Client: The target is a bacterial glutaredoxin, with this sequence: MNKAIVYTSATCPYCVKAKRLLQMLNIEFEEINCDENFDEMCANLSQKYNQPCISTVPQIIINDNYVGGYDDLEHLYKTNELDRILN

The starting minibinder has this sequence: SILGMYEDSIIAEYGKMSSPAERDRFARMFVEVLLPDENGIPEEKYSEAEIQREVDRVIAWMEERLRQ

Folding the sequences together gives this model.
Amino acid sequence: MNKAIVYTSATCPYCVKAKRLLQMLNIEFEEINCDENFDEMCANLSQKYNQPCISTVPQIIINDNYVGGYDDLEHLYKTNELDRILN
Amino acid sequence: SILGMYEDSIIAEYGKMSSPAERDRFARMFVEVLLPDENGIPEEKYSEAEIQREVDRVIAWMEERLRQ
Repeated sequence: MNKAIVYTSATCPYCVKAKRLLQMLNIEFEEINCDENFDEMCANLSQKYNQPCISTVPQIIINDNYVGGYDDLEHLYKTNELDRILN
Repeated sequence: SILGMYEDSIIAEYGKMSSPAERDRFARMFVEVLLPDENGIPEEKYSEAEIQREVDRVIAWMEERLRQ
């Protein structure tokens, strides 16, 4: 079974797209809304996944692998590279 | 139809907008991203009239949800 985490905002259309793509791929996910703690989320994710400056939503993690935003998830899917992080 | 994609948190945020122009802009932001995704058609292929029709449908739906 695969598991993802999606960090989101209520004002974020691409967050909706990200969740729909994960649903289409049959990947279970937990959603974490960051509207009240956005700066803290960005700092924590940047440190945890060794990224220079996370500053946007969505942020997508699959099976503890940092994916990035919607464009990054879509890219992995379209290039058939997503299997590298799926079980 | 993209109407089912508007979660309660998004509808609540829409309801906080203080003017019709802000509400239109907010709804349009979602329509421009989600309509192409739902139909599999690039966003630049939609006319302004097509986008506005969907924006109007979304607004009507959100207004009804806010009344409930």

Consultant: Every structure and change in binding discussed here is predicted, not measured.

Client: How do you rate the binder mutations E7S+L34R: better, worse or equivalent?

Consultant: Far worse, by prediction. In the starting binder, E7 forms a salt bridge with target K19, and L34, in helix 2, rests against target V16. The variant has no reliable bound arrangement. Losing the charge pair and putting a charge against a hydrophobic side chain could each contribute. The start remains the working design.

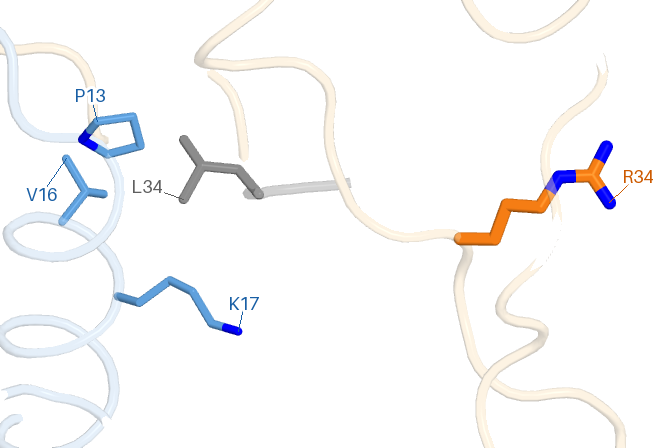
L34R overlaid on the earlier pose near target P13, V16 and K17, with the old side chain gray, the new one orange and target residues blue. Each close-up shows one of several predicted models, with close polar atoms joined by dashes; the text goes by what most predictions agree on, which may be fewer bonds.

Client: Gain, loss or no change from E7K+E38R?

Consultant: A large predicted loss. Binder E7 and E38 pair with target K19 and R20, and with both charges reversed, the binder cannot be placed with confidence. Repulsion from those basic residues is a plausible cause, even though lysine might suit the nearby target E31. Neither mutation is kept.

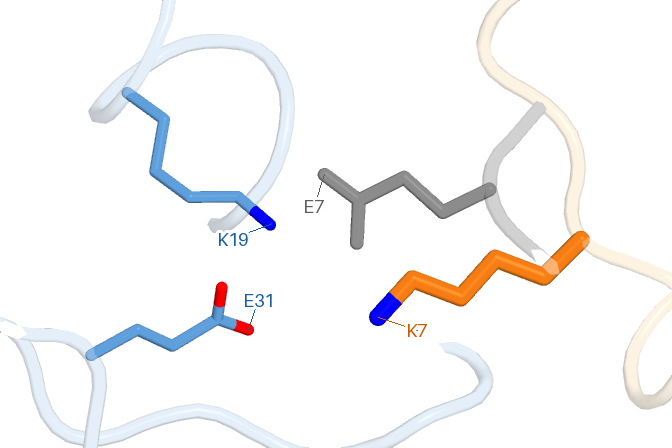
E7K beside target K19 and E31.

Client: Can you tell me whether I11V+E13A+W61Y damages the interface?

Consultant: It does not; binding is expected to benefit, and this becomes the working design. Binder positions 11 and 61, in helices 1 and 3, make no lasting target contact before or after. Binder E13 lies against target T11, whereas alanine only grazes target A10 and T11. Removing a charge from this uncharged loop's surroundings may help, but the three mutations cannot be judged separately.

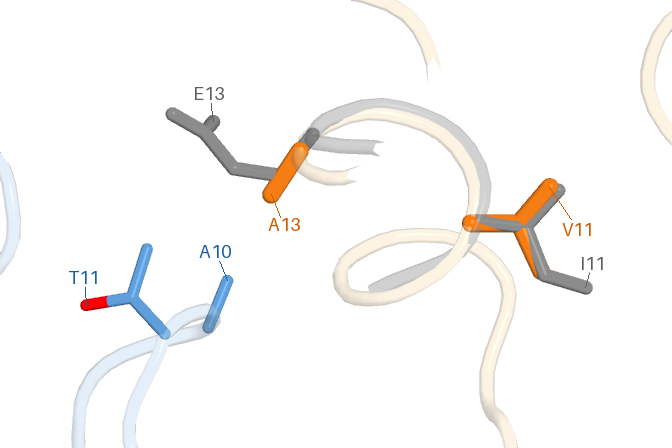
E13A and I11V, shown with target A10 and T11.

Client: Does D24E+F30H retain less affinity than the working design?

Consultant: Yes, its predicted affinity is far lower, so it is dropped. Binder F30, in helix 2, covers target T11, C12 and P13, where a loop meets a helix. Histidine keeps only the proline contact. Binder position 24 stays off the target with either acid, so the likelier cause is the smaller, more polar ring covering less of this patch.

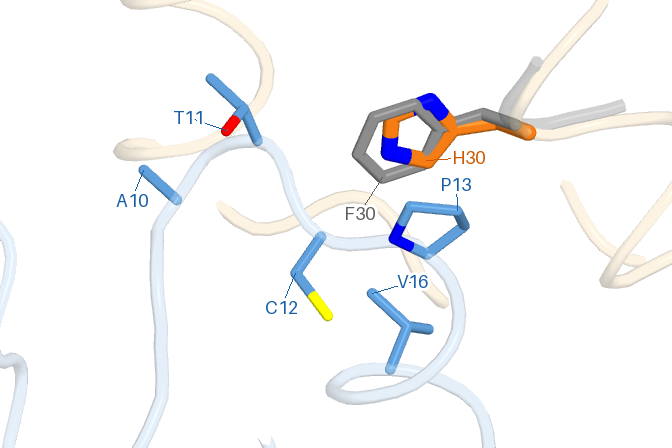
F30H with target A10, T11, C12, P13 and V16.

Client: What is your best estimate: does V33D+E38R strengthen, weaken or preserve binding?

Consultant: It weakens it greatly, by this estimate. Binder V33 nestles against P13, Y14 and K17 on the target helix, while binder E38 now only brushes target R20. No dependable complex emerges for the variant. Aspartate is probably costly to bury where valine fits, and the new arginine may repel target R20. The working design stands.

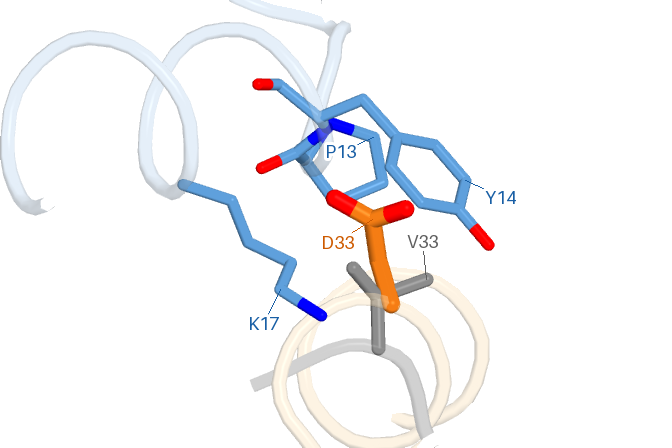
V33D overlaid on the earlier pose near target P13, Y14 and K17.

Client: Does Y6L+I41E represent an improvement in binding?

Consultant: Yes, a predicted improvement, and both mutations join the working design. They sit in binder loops, and neither position holds a steady contact with the target before or after. Glutamate generally suits a water-exposed loop better than isoleucine, but the contacts do not explain this gain.

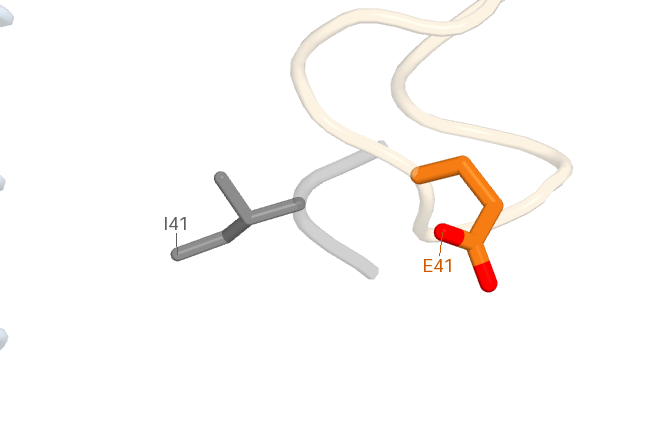
I41E, with the old binder overlaid on the new pose and no target residue close enough to draw.

Client: Is F26D+F30R a better binder, a worse one or equivalent?

Consultant: A much worse one, as modelled, and it is set aside. The two phenylalanines lie a turn apart on binder helix 2, F26 against target T11 and F30 across target T11, C12 and P13. With both charged, the binder finds no convincing position. This patch probably needs nonpolar cover, since it offers neither charge a partner.

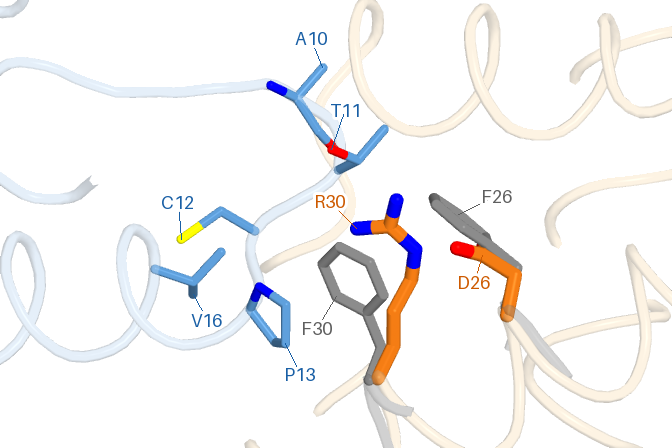
F30R and F26D overlaid on the earlier pose near target T11, C12 and P13.

Client: Does K45G+M62F bring a gain, a loss or no change?

Consultant: Essentially no predicted change. Binder position 45 is in a loop and position 62 in helix 3, and neither engages the target in either form. The added flexibility and aromatic bulk seem tolerated there, but the working design stays as it is.

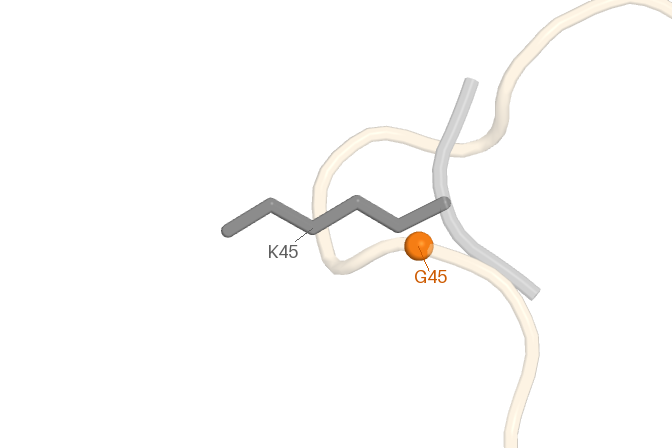
K45G, with no target residue near enough to show.

Client: Would F30W+D37Q damage the interface?

Consultant: Yes, binding is expected to suffer badly. Binder F30 fits over target T11, C12 and P13, while binder D37 leans on target K17 and forms a salt bridge with target R20. The variant's placement is uncertain. Tryptophan may be too large for the phenylalanine site, and neutral glutamine cannot keep the salt bridge. Neither is carried forward.

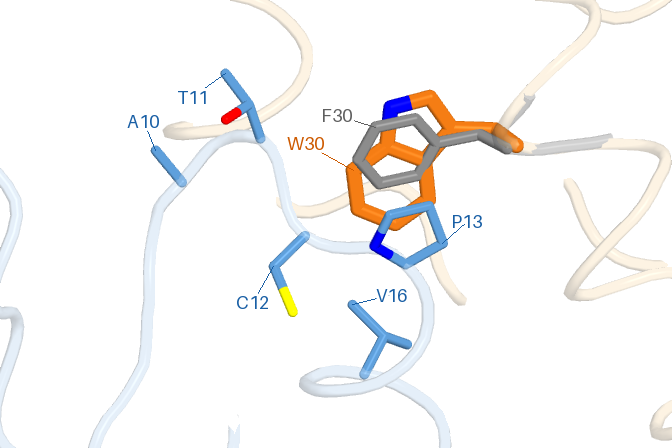
F30W with target A10, T11, C12, P13 and V16.

Client: Does M5W+M29W+V33L hold less affinity than the working design?

Consultant: Yes, far less by prediction, so it is discarded. Binder M5 reaches from a loop to target V16 and R20, binder M29 meets target P13, and binder V33 fits against target P13, Y14 and K17. All three replacements are hydrophobic but larger, and no trustworthy bound structure results. Crowding is a reasonable inference, though it cannot be pinned on one site.

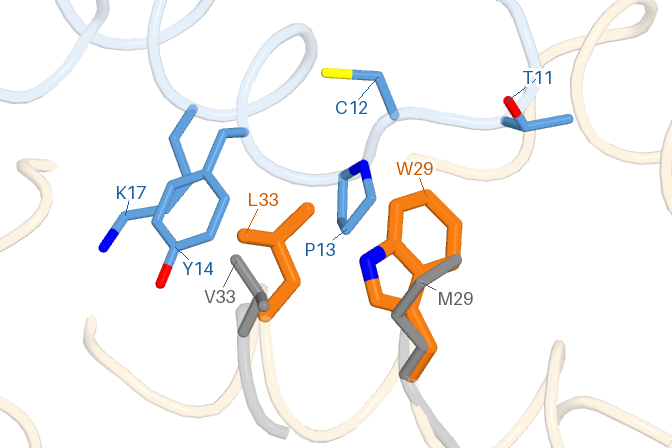
V33L and M29W overlaid on the earlier pose near target P13, Y14 and K17.

Client: By your estimate, does E7D+S18D+K45E strengthen, weaken or preserve binding?

Consultant: It roughly preserves it, in the prediction. Like glutamate, binder D7 pairs with target K19 while sitting near the like charge of target E31, suggesting that either acid serves. Binder loop positions 18 and 45 remain out of contact. Binder A13 settles against target A10, but with no net benefit, the working design is unchanged.

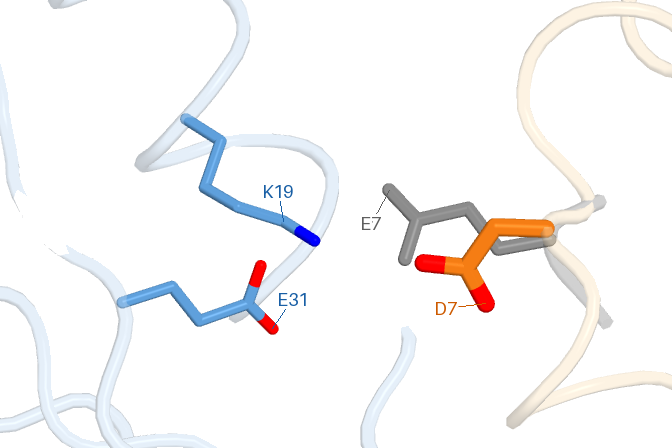
E7D beside target K19 and E31.

Client: Is A13M+E38D an improvement in binding?

Consultant: No, a predicted regression, and it is not kept. Methionine presses against target A10 and T11, which alanine only skims, while either acid at binder position 38 scarcely reaches target R20. More contact is therefore not automatically better. Binder position 13 may prefer a small side chain, consistent with the earlier variant containing E13A, though neither variant isolates it.

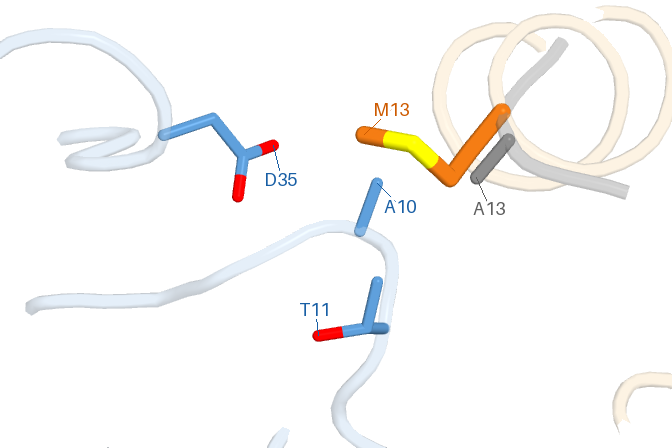
A13M with target A10, T11 and D35.

Client: How does M5D+V33R rate: better binder, worse or equivalent?

Consultant: Far worse, as computed. Binder M5 lies along target V16 and R20, and binder V33 against target P13, Y14 and K17. With both charged, no clear binding arrangement appears. Aspartate gives up nonpolar surface, and arginine probably brings too much bulk and a like charge to target K17. The working design stays.

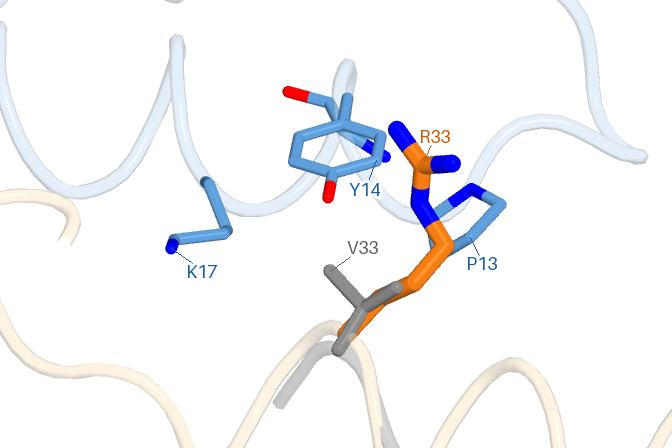
V33R overlaid on the earlier pose near target P13, Y14 and K17.

Client: Gain, loss or no change with M5F+S9F+D37E?

Consultant: A large computed loss, so all three are dropped. Binder F5 keeps methionine's contacts with target V16 and R20. In binder helix 1, F9 rests on target A10 and N33, where serine only grazes the former. Binder E37, however, loses aspartate's contact with target K17 and its salt bridge to target R20. Side-chain length may matter here as well as charge, although the new rings could also be responsible.

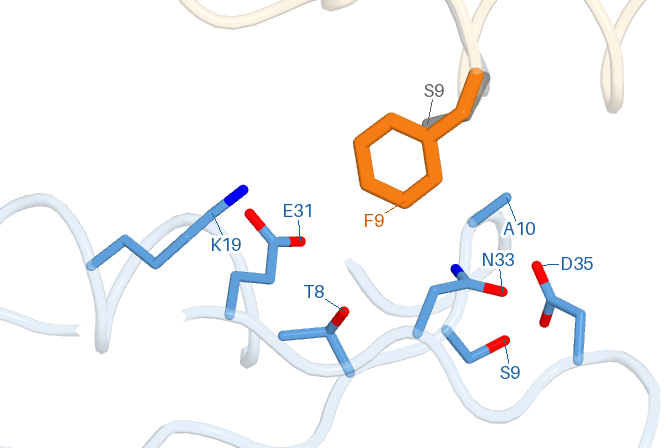
Binder S9F among target residues including A10, K19, E31 and N33.

Client: Could you tell me whether I10F+F26A+L34M harms the interface?

Consultant: Yes, binding is predicted to suffer. Binder position 10 trades faint contact with target A10 and V16 for packing against target T11, and binder M34 adds target P13 to leucine's contacts with target V16 and K17. Binder E7 also reaches target V16. But binder A26 loses target T11, binder F30 loses target T11 and C12, and binder M5 loses target V16. The losses apparently outweigh the additions, and the working design stands.

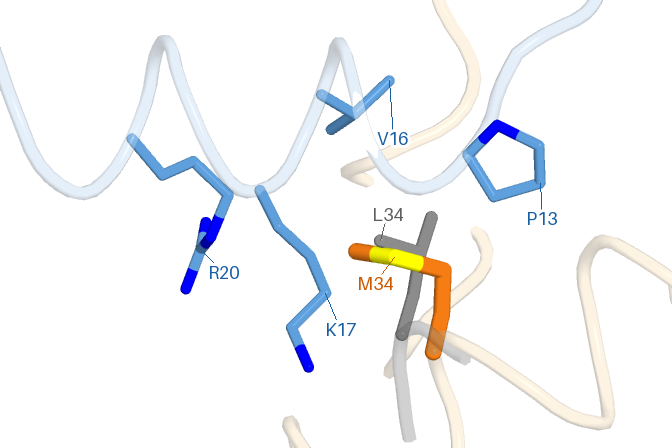
L34M with target P13, V16, K17 and R20.

Client: Does E38A+E43L retain less affinity than the working design?

Consultant: No, it is predicted to hold more, and it becomes the working design. Binder position 38 only brushes target R20, as glutamate or alanine, so there is no salt bridge left to sacrifice. Binder loop position 43 stays clear of the target, and binder M5 loses its contact with target V16. These contacts leave the improvement unexplained.

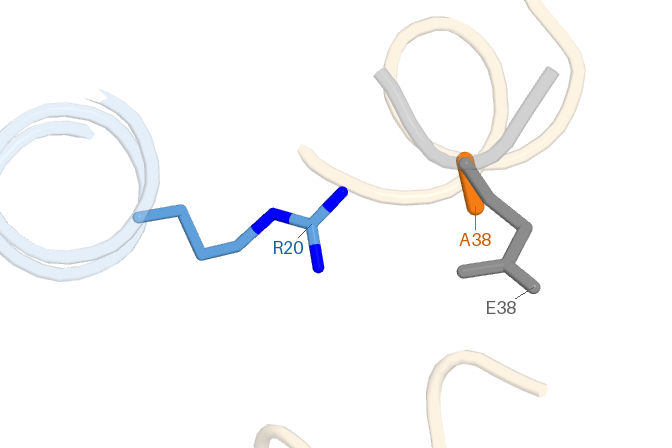
E38A beside target R20.

Client: What is your estimate for M5E+I10Y: strengthened, weakened or preserved binding?

Consultant: Greatly weakened, by this estimate, so neither mutation is kept. Binder E5 turns methionine's packing against target R20 into a salt bridge and touches target V16. Binder Y10 presses on target A10 and V16, which isoleucine hardly reaches. Those contacts look favorable and do not account for the loss. Burying polar groups or crowding the target loop may cost more than it returns.

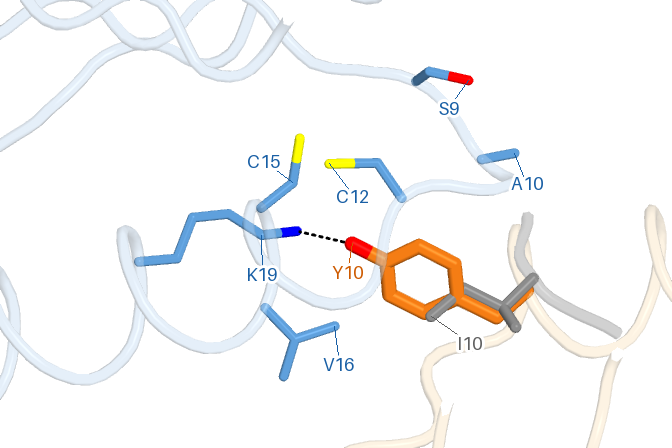
I10Y near target A10, C12, C15, V16 and K19.

Client: Does E7Y+F30I improve binding?

Consultant: No, it is a large predicted regression. Tyrosine removes the charge that binder E7 offers target K19, and isoleucine replaces the flat ring over target T11, C12 and P13 with a branched chain. The variant cannot be reliably positioned. Hydrophobicity alone may not suffice at binder position 30, though the lost salt bridge could matter too. The working design is unchanged.

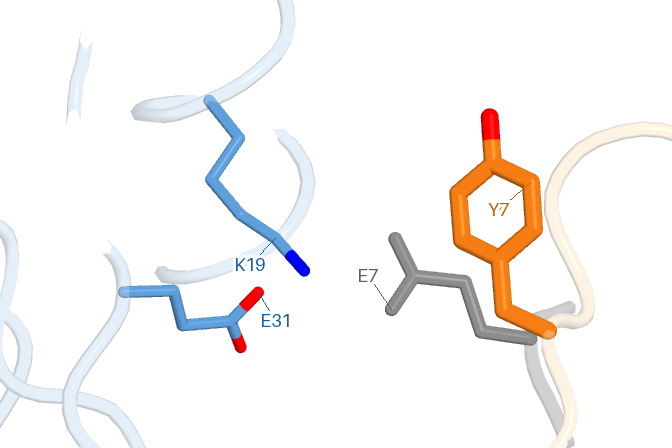
E7Y overlaid on the earlier pose near target K19 and E31.

Client: How would you judge M29S+A38V: better binder, worse or equivalent?

Consultant: About equivalent, by prediction, so it is not adopted. Serine keeps only a trace of methionine's contact with target P13, and valine, like alanine, just skims target R20. Binder M5 and F30 both gain contact with target V16, which may compensate.

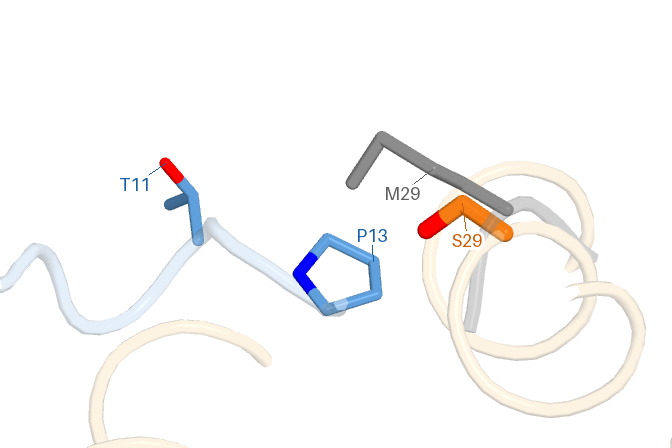
M29S with target T11 and P13.

Client: Which design is best overall?

Consultant: The working design carrying Y6L+I11V+E13A+E38A+I41E+E43L+W61Y. It has a confidently modelled interface and is predicted to bind far better than the start.

Its sequence is: SILGMLEDSIVAAYGKMSSPAERDRFARMFVEVLLPDANGEPLEKYSEAEIQREVDRVIAYMEERLRQ

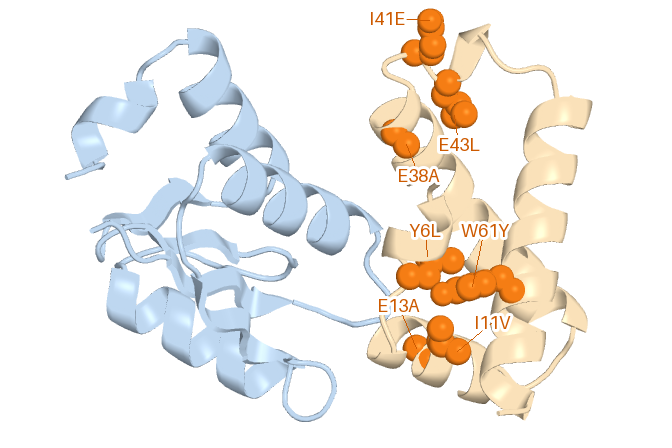
The whole final complex, with the target pale blue, the binder pale orange and side chains that differ from the start as orange spheres.

Client: What does this target want from a binder?

Consultant: The predictions favor a closely fitted nonpolar face on binder helix 2: F26 on target T11, F30 over target T11, C12 and P13, V33 against target P13, Y14 and K17, and L34 on target V16. Around it, they favor aspartate at binder position 37 for target R20, either acid at position 7 for target K19, and methionine at position 5 alongside target R20. Because the mutations come in groups, each preference is an inference.

Binder positions 29 and 38 appear more forgiving, with methionine or serine serving at the first and alanine or valine at the second, while position 13 seems best kept small. The predicted gains come from variants altered at the rim or away from the interface, with the central residues intact. The predictions argue against charges in the nonpolar face, positive residues facing target K19 and R20, replacing binder F30, and adding bulky rings at binder positions 5, 9 or 10 merely to make more contact.